# Mutating an antibody Fv against Gypsy retrotransposon integrase-like protein 1

The starting design was an antibody Fv whose loops gathered around a proline-rich loop and the neighbouring strands of Gypsy retrotransposon integrase-like protein 1, from Plakobranchidae. All structures and outcomes here are model predictions, not experimental results.

Target sequence (possibly one domain): MVPRVPLEKVPLVDFPFKRVALDIVGPINPPSEAGHRFILTLIDYATRYAEAVPLRKIDTETVAEALVDIYSRLGVPEEVLSDQGTQFMSDCMKEVCRLLGIK

Starting design: VH: QVKLVESGGGVVQPGRSLRLSCEASGFNGPVYHDHWVRQAPGKGLEWVAVILNIDGGTYYADSVKGRFTISRDNSKNTVFMQMDSLRAEDTAVYYCHRIEYRRNSQLHYWGQGTLVTVSS VL: DIQMTQSPSTLSASVGDRVTITCRASQSISNNLAWYQQKAGKAPKLLIYKASTLYSGVPSRFSGSGSETDFTLTISSLQPDDVATYYCQQTEDVPWTFGQGTKVEIK

This is the structural model for those sequences.
Amino acid sequence: MVPRVPLEKVPLVDFPFKRVALDIVGPINPPSEAGHRFILTLIDYATRYAEAVPLRKIDTETVAEALVDIYSRLGVPEEVLSDQGTQFMSDCMKEVCRLLGIK
Amino acid sequence: QVKLVESGGGVVQPGRSLRLSCEASGFNGPVYHDHWVRQAPGKGLEWVAVILNIDGGTYYADSVKGRFTISRDNSKNTVFMQMDSLRAEDTAVYYCHRIEYRRNSQLHYWGQGTLVTVSS
Amino acid sequence: DIQMTQSPSTLSASVGDRVTITCRASQSISNNLAWYQQKAGKAPKLLIYKASTLYSGVPSRFSGSGSETDFTLTISSLQPDDVATYYCQQTEDVPWTFGQGTKVEIK
């Protein structure tokens, strides 16, 4: 008699770069040799892999270009979590979509 | 939690060299700077040098420029300080100090210190 | 180089007293000022950074205030565990200079 096996939870397969946390760090003293005082950080929830991209300034275009660079190497995440202002993040995401030619 | 352990201190004659190591264990976020801070016996704290993890940039106190070199081996999570042309006034406990930067906060880690004595 | 001048050099107070230590920068450092506590034979510990931000795990009786050139560390009610030497450090520009230190003692 084979006992009824309890349903295992289907593994919640958290794909690499499905969910990422995004933050901007700075201003930092001293600046980098190239004069950067801000750093965009992106951390993957699944792998804990981190990206750190120096920024000269914090505006929608600069942040979006950095994100596009990351996404072109690693793929576009399904979910981006950030404590940045919601309007700023929305503008950045719109610019990312424009630069990648989607939606 | 990050732990820092310095090594490489000792007693040397003036004009000689020492190499200090600071080995980090544990994981921290991607943005941090590593500093050396020294304290002569019975004296206050003195900032010596920094290396930035993001691009390897370095800065030095004037008292050590040209004689000390800070460097990093990322594969070993270790910061070094090569100290050449040592002088009596370099006698101190040398601390390694890591500052991790986050969006709205900093995390600070200090090693236990390693003693360098420069005397004839 | 930015000079940091602490006062007093030594301070003696009773348990429960309000203690104030000051730090003056030779030029504006905005809020780029840290306070450290150091006990004999130990590495320094961060108390306050960015002039007024209390570091995690530091008792709330410690506070920092000031900006530009004049900064204050306050211990609202001195405890025996607070016997130590205190240093300010500017983090505006390299070299990141320290004040000369303030030794706090219990009467």

Numbering is sequential along each chain, and binder residues are marked heavy or light.

On the target's strands, heavy P30 lay against T41 and A50, while heavy V31 and I54 met I39. In the target's loop, P30 was surrounded by heavy L52 and Y59 and light V94 and W96. Heavy Y101 rested on target I28, and hydrogen bonds joined heavy D55 to the backbone of target E33 and the light T91 backbone to target N29. Heavy R103 reached target D23, D83 and Q84.

## Heavy L52D, Y59F and Y101L

There was reason to expect that heavy L52D, Y59F and Y101L would make binding much weaker. The variant could not be placed reliably, so its contacts were unknown. Heavy L52D put a charge where leucine had covered target P30, Y59F removed the hydroxyl available to bond with the target P31 backbone, and Y101L shrank a partner of target I28. Burying a charge is costly, but no mutation could be singled out. The starting design remained the working design.

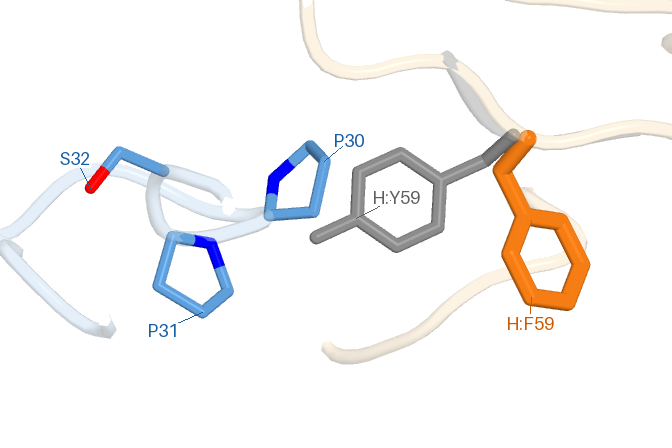
Heavy Y59F, laid onto the earlier pose near target P30, P31 and S32, with the old side chain gray, the new one orange and target residues blue. In every panel, a dashed line is a polar contact in that particular model; only those that persist from model to model count as bonds in the text.

## Heavy L52V and Y59K

With heavy L52V and Y59K, the Fv was predicted to bind better. Both positions gave up contact: the valine only grazed the target loop, and the lysine kept neither the tyrosine's packing nor its hydrogen bond. However, heavy V31 gained target V25, and heavy H33 packed against target N29 and bonded to its backbone. Removing bulk may have let the loop settle differently. Both mutations entered the working design.

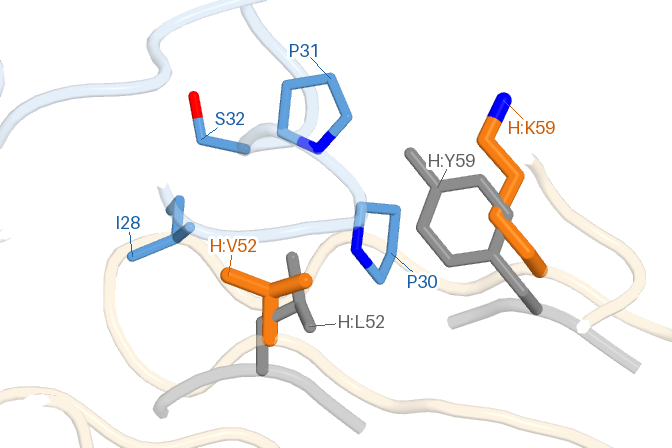
Heavy L52V and Y59K beside target I28, P30, P31 and S32.

## Heavy F27L and Y109G, light D93Q

Predicted affinity after heavy F27L, heavy Y109G and light D93Q stood below that of the working design. Neither heavy position held the target before or after. The light glutamine lost a faint touch on target N29, while heavy Y101 gained target V25. These contacts did not explain the decline, though glycine might have loosened CDR-H3. The variant was dropped.

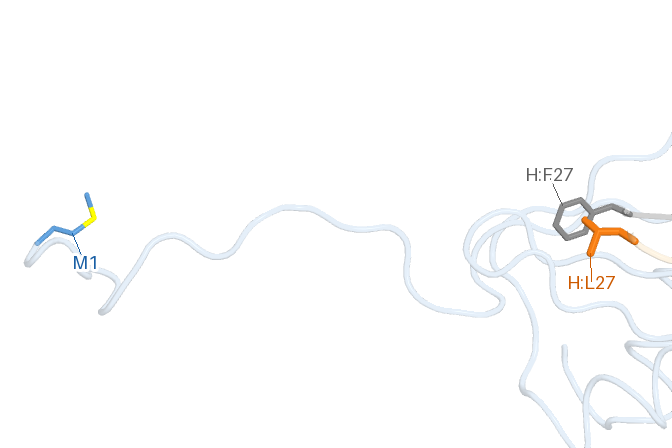
Heavy F27L, shown with target M1.

## Heavy D55V and E100N

On this prediction, heavy D55V and E100N would make binding far weaker. No dependable pose emerged, and neither was kept. Heavy E100 had made no stable contact, whereas heavy D55 had packed against target S32 and E33 and bonded to the backbone of E33 and A34. Valine's side chain cannot accept hydrogen bonds, making it the likelier cause.

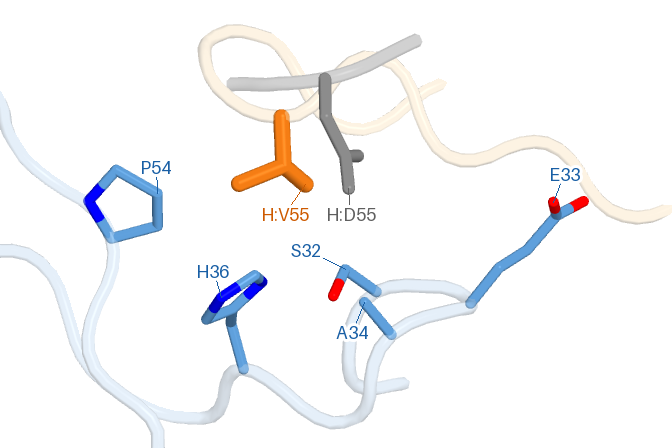
Heavy D55V with target S32, E33, A34, H36 and P54.

## Heavy D55K and Y109F

Relative to the working design, heavy D55K with Y109F probably bound far worse, and was discarded. Heavy position 109 stayed clear of the target. The lysine lay against target P54, abandoning the aspartate's backbone bonds. Despite some new packing elsewhere, heavy H33 and light E92 and V94 also lost contacts with the target loop. Together with the valine variant, this suggested that heavy position 55 needed a short hydrogen-bond acceptor.

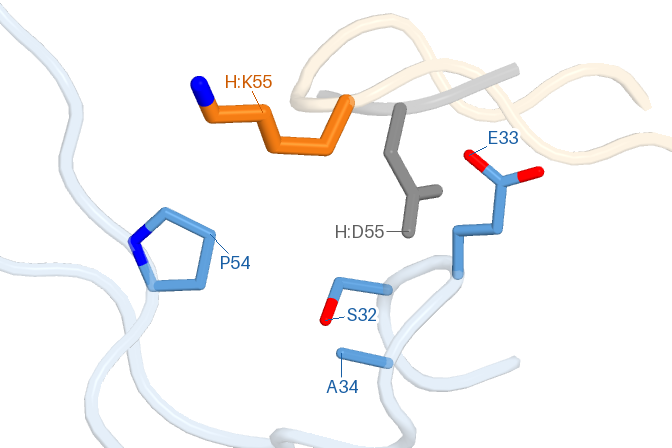
Heavy D55K with target S32, E33, A34 and P54.

## Heavy F27V and P30V

The Fv was altered by heavy F27V and P30V, and its predicted grip stayed about as it was. Heavy position 27 still made no lasting contact. Heavy V30 kept target T41 and A50 and added I43, but heavy H33 lost a hydrogen bond and heavy I54 and R103 lost some packing. Gains and losses may have cancelled. The working design was unchanged.

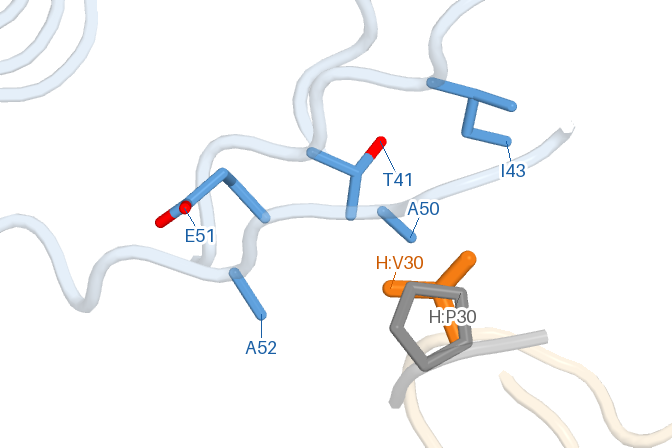
Heavy P30V with target T41, I43, A50, E51 and A52.

## Heavy F27L, L107Q and Y109F

Heavy F27L, L107Q and Y109F gave reason to expect neither stronger nor weaker binding. The new leucine reached target R48, while the other two positions stayed off the interface. None was retained. Their tolerance here suggested that heavy F27L and Y109F had not driven the earlier declines.

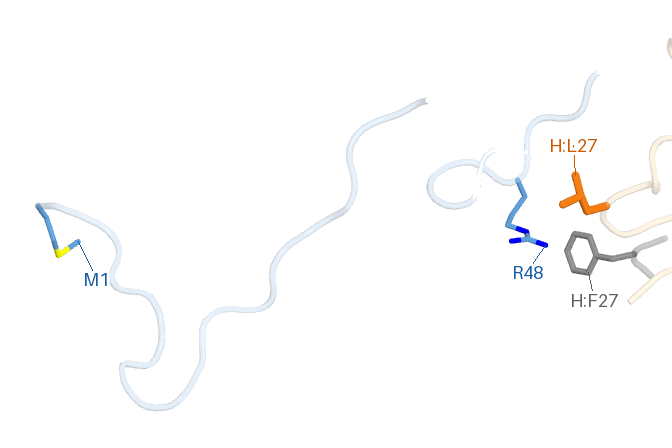
Heavy F27L with target M1 and R48.

## Heavy G29R and light E92D

With heavy G29R and light E92D, the Fv was predicted to bind much as before. The arginine, like the glycine, found no regular partner. Light position 92 lost its backbone bond to target N29, and heavy H33 and I54 each lost a contact. A new salt bridge between heavy R103 and target D83 perhaps compensated. Neither mutation went forward.

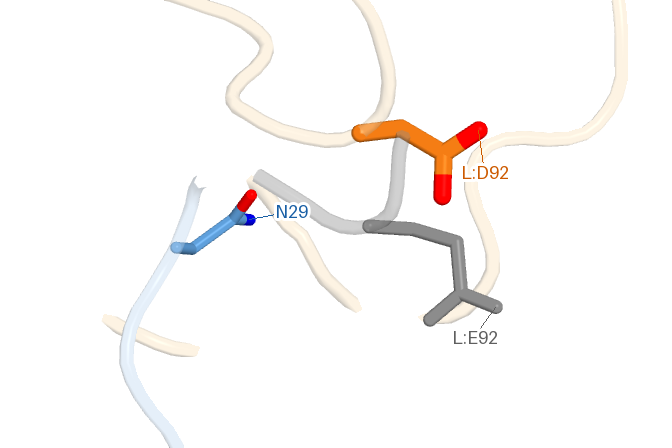
Light E92D beside target N29.

## Heavy E100H and R103H

Modelled affinity after heavy E100H and R103H stood about level with that of the working design. Heavy position 100 remained out of contact. Heavy R103 had engaged target D83 and Q84, whereas the histidine hydrogen-bonded to target D23, I24 and Q84, partly through backbone atoms. This polar edge apparently accepted more than one arrangement. The pair was not adopted.

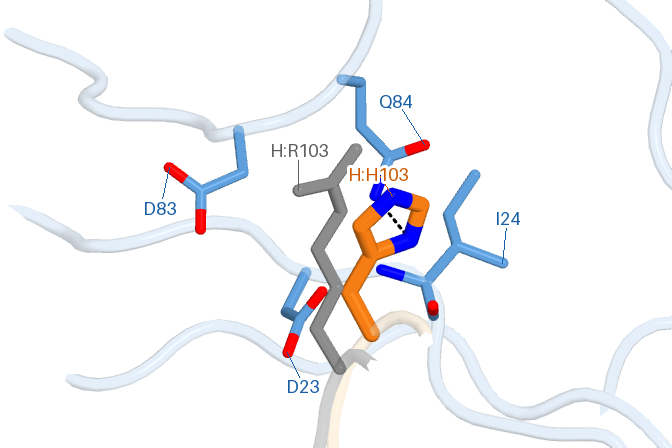
Heavy R103H with target D23, I24, D83 and Q84.

## Heavy P30I and Y101W

On this prediction, heavy P30I and Y101W would make binding stronger. The isoleucine added target I43 to T41 and A50. The tryptophan exchanged the tyrosine's bond to the target N29 backbone for broader packing across target P27, I28 and N29. Heavy R102 and N104 also formed backbone-to-backbone bonds with target G26, although a few contacts elsewhere lapsed.

Valine had also reached target I43 without a predicted gain, so the broad ring and new backbone pairing were plausible contributors, though neither mutation was tested alone. Both joined the working design.

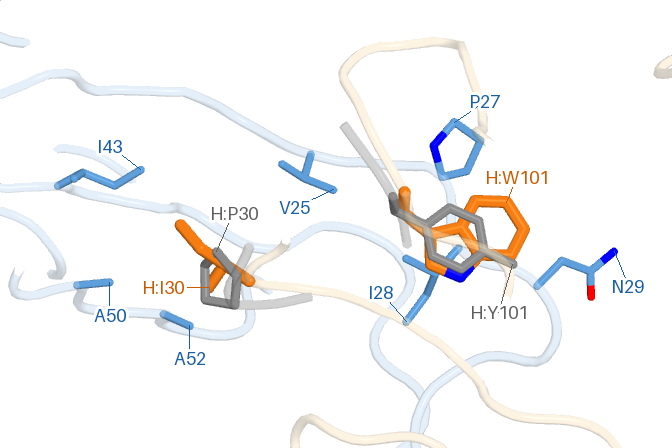
Heavy P30I and Y101W with target V25, P27, I28, N29, I43, A50 and A52.

## Heavy H33Y and W101K

Compared with the working design, heavy H33Y with W101K probably bound far worse. The pose was uncertain, and the pair was rejected. Heavy H33 had fitted against target I28, N29 and P30 and bonded to the loop's backbone. Tyrosine may have been too long for that space, while lysine replaced the tryptophan's flat surface with a flexible, charged chain.

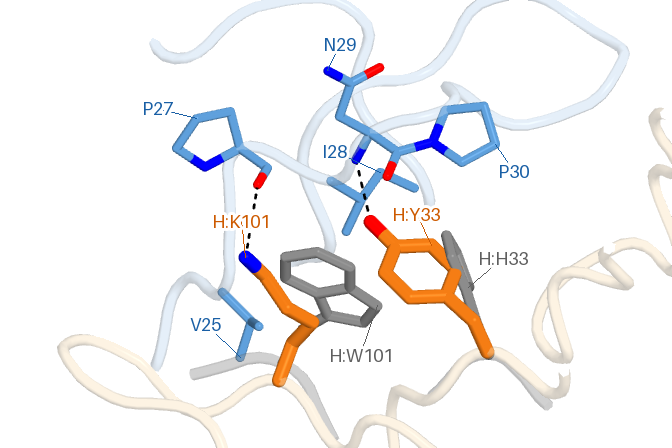
Heavy H33Y and W101K with target V25, P27, I28, N29 and P30.

## Heavy N104I and light T91I

The Fv was altered by heavy N104I and light T91I, and its modelled grip loosened. Light I91 preserved the backbone bond to target N29, but heavy positions 102 and 104 both lost their bonds to target G26. Because those bonds used backbone atoms, isoleucine may have acted by changing the shape of CDR-H3. The working design stood.

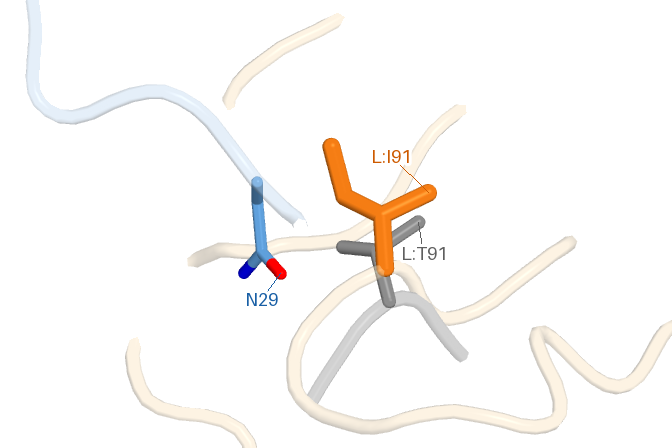
Light T91I beside target N29.

## Heavy V31I, H33Y and W101F

There was reason to expect that heavy V31I, H33Y and W101F would make binding much weaker. No trustworthy pose was found, and all were dropped. Heavy V31I enlarged a residue already against target V25 and I39, while W101F reduced the ring covering the target loop. Heavy H33Y had now appeared in two steep declines, implicating it, although heavy W101 had been replaced both times too.

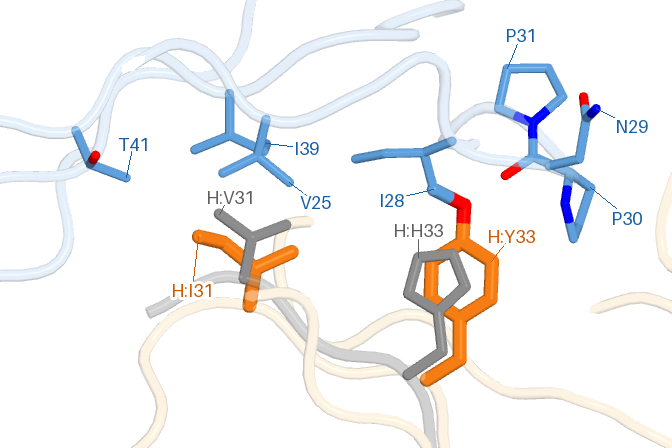
Heavy H33Y and V31I with target V25, I28, N29, P30, P31, I39 and T41.

## Heavy I54F and light T91I

With heavy I54F and light T91I, the Fv was predicted to bind worse. The phenylalanine kept target S32 and I39 and added I28 and P54, but neighbouring heavy D55 lost its packing on target E33 and its bond to A34. The ring may have displaced that anchor. Light I91 retained its backbone bond yet was common to two declines, so it could also have been responsible. Neither was kept.

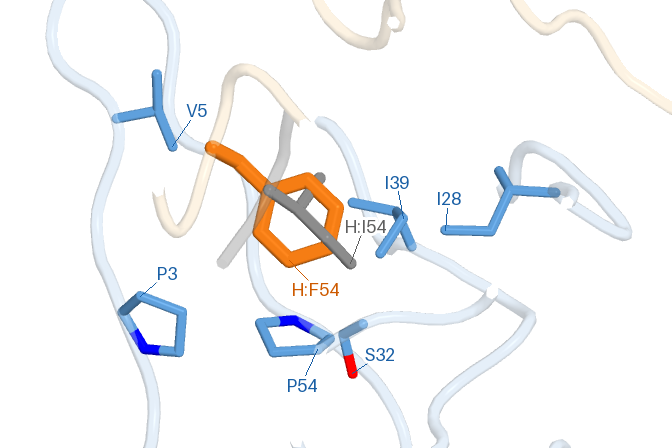
Heavy I54F with target P3, V5, I28, S32, I39 and P54.

## Heavy V50W and V52L, light V94T

Predicted affinity after heavy V50W, heavy V52L and light V94T stood above that of the working design. Heavy W50 packed against target P30, which valine had only brushed, while light T94 largely withdrew from it. The restored heavy L52 added target I28 to S32. Heavy I54 gained target A52, although heavy H33 let go of target N29 and heavy D55 sat near the like-charged target E33.

Aromatic rings stack well on proline, which may explain the gain. Leucine's return also suggested that the best size at heavy position 52 depended on its neighbours. All three mutations were kept.

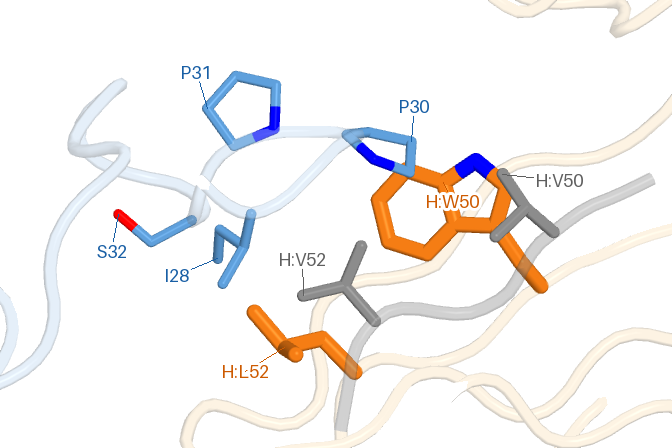
Heavy V52L and V50W with target I28, P30, P31 and S32.

## The final design

That variant was the best overall, with a confidently modelled interface and far stronger predicted binding than the start. It carried heavy P30I, V50W, Y59K and Y101W and light V94T.

Final sequence: VH: QVKLVESGGGVVQPGRSLRLSCEASGFNGIVYHDHWVRQAPGKGLEWVAWILNIDGGTKYADSVKGRFTISRDNSKNTVFMQMDSLRAEDTAVYYCHRIEWRRNSQLHYWGQGTLVTVSS VL: DIQMTQSPSTLSASVGDRVTITCRASQSISNNLAWYQQKAGKAPKLLIYKASTLYSGVPSRFSGSGSETDFTLTISSLQPDDVATYYCQQTEDTPWTFGQGTKVEIK

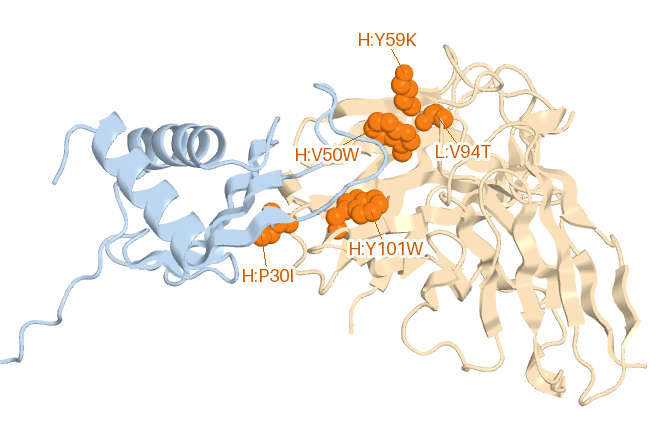
The whole final complex, with the target pale blue, the binder pale orange and side chains differing from the start as orange spheres.

## What the predictions favored

The predictions favored aliphatic side chains at heavy positions 30, 31 and 54 against the target's strands, and a nonpolar one at heavy position 52 beside its loop. Tryptophans at heavy positions 50 and 101, with light W96, covered target I28, N29 and P30. Compact heavy H33 and D55 bonded to the loop's backbone, while the backbones of heavy R102 and N104 held target G26 and that of light T91 held target N29. Heavy position 103 accepted arginine or histidine.

Although mutations were always tested in groups, the predictions argued against replacing heavy D55, enlarging heavy H33 or I54, putting charge at heavy positions 52 or 101, and placing isoleucine at heavy position 104 or light position 91. Extra packing appeared most useful when the hydrogen bonds to the target loop's backbone were largely preserved.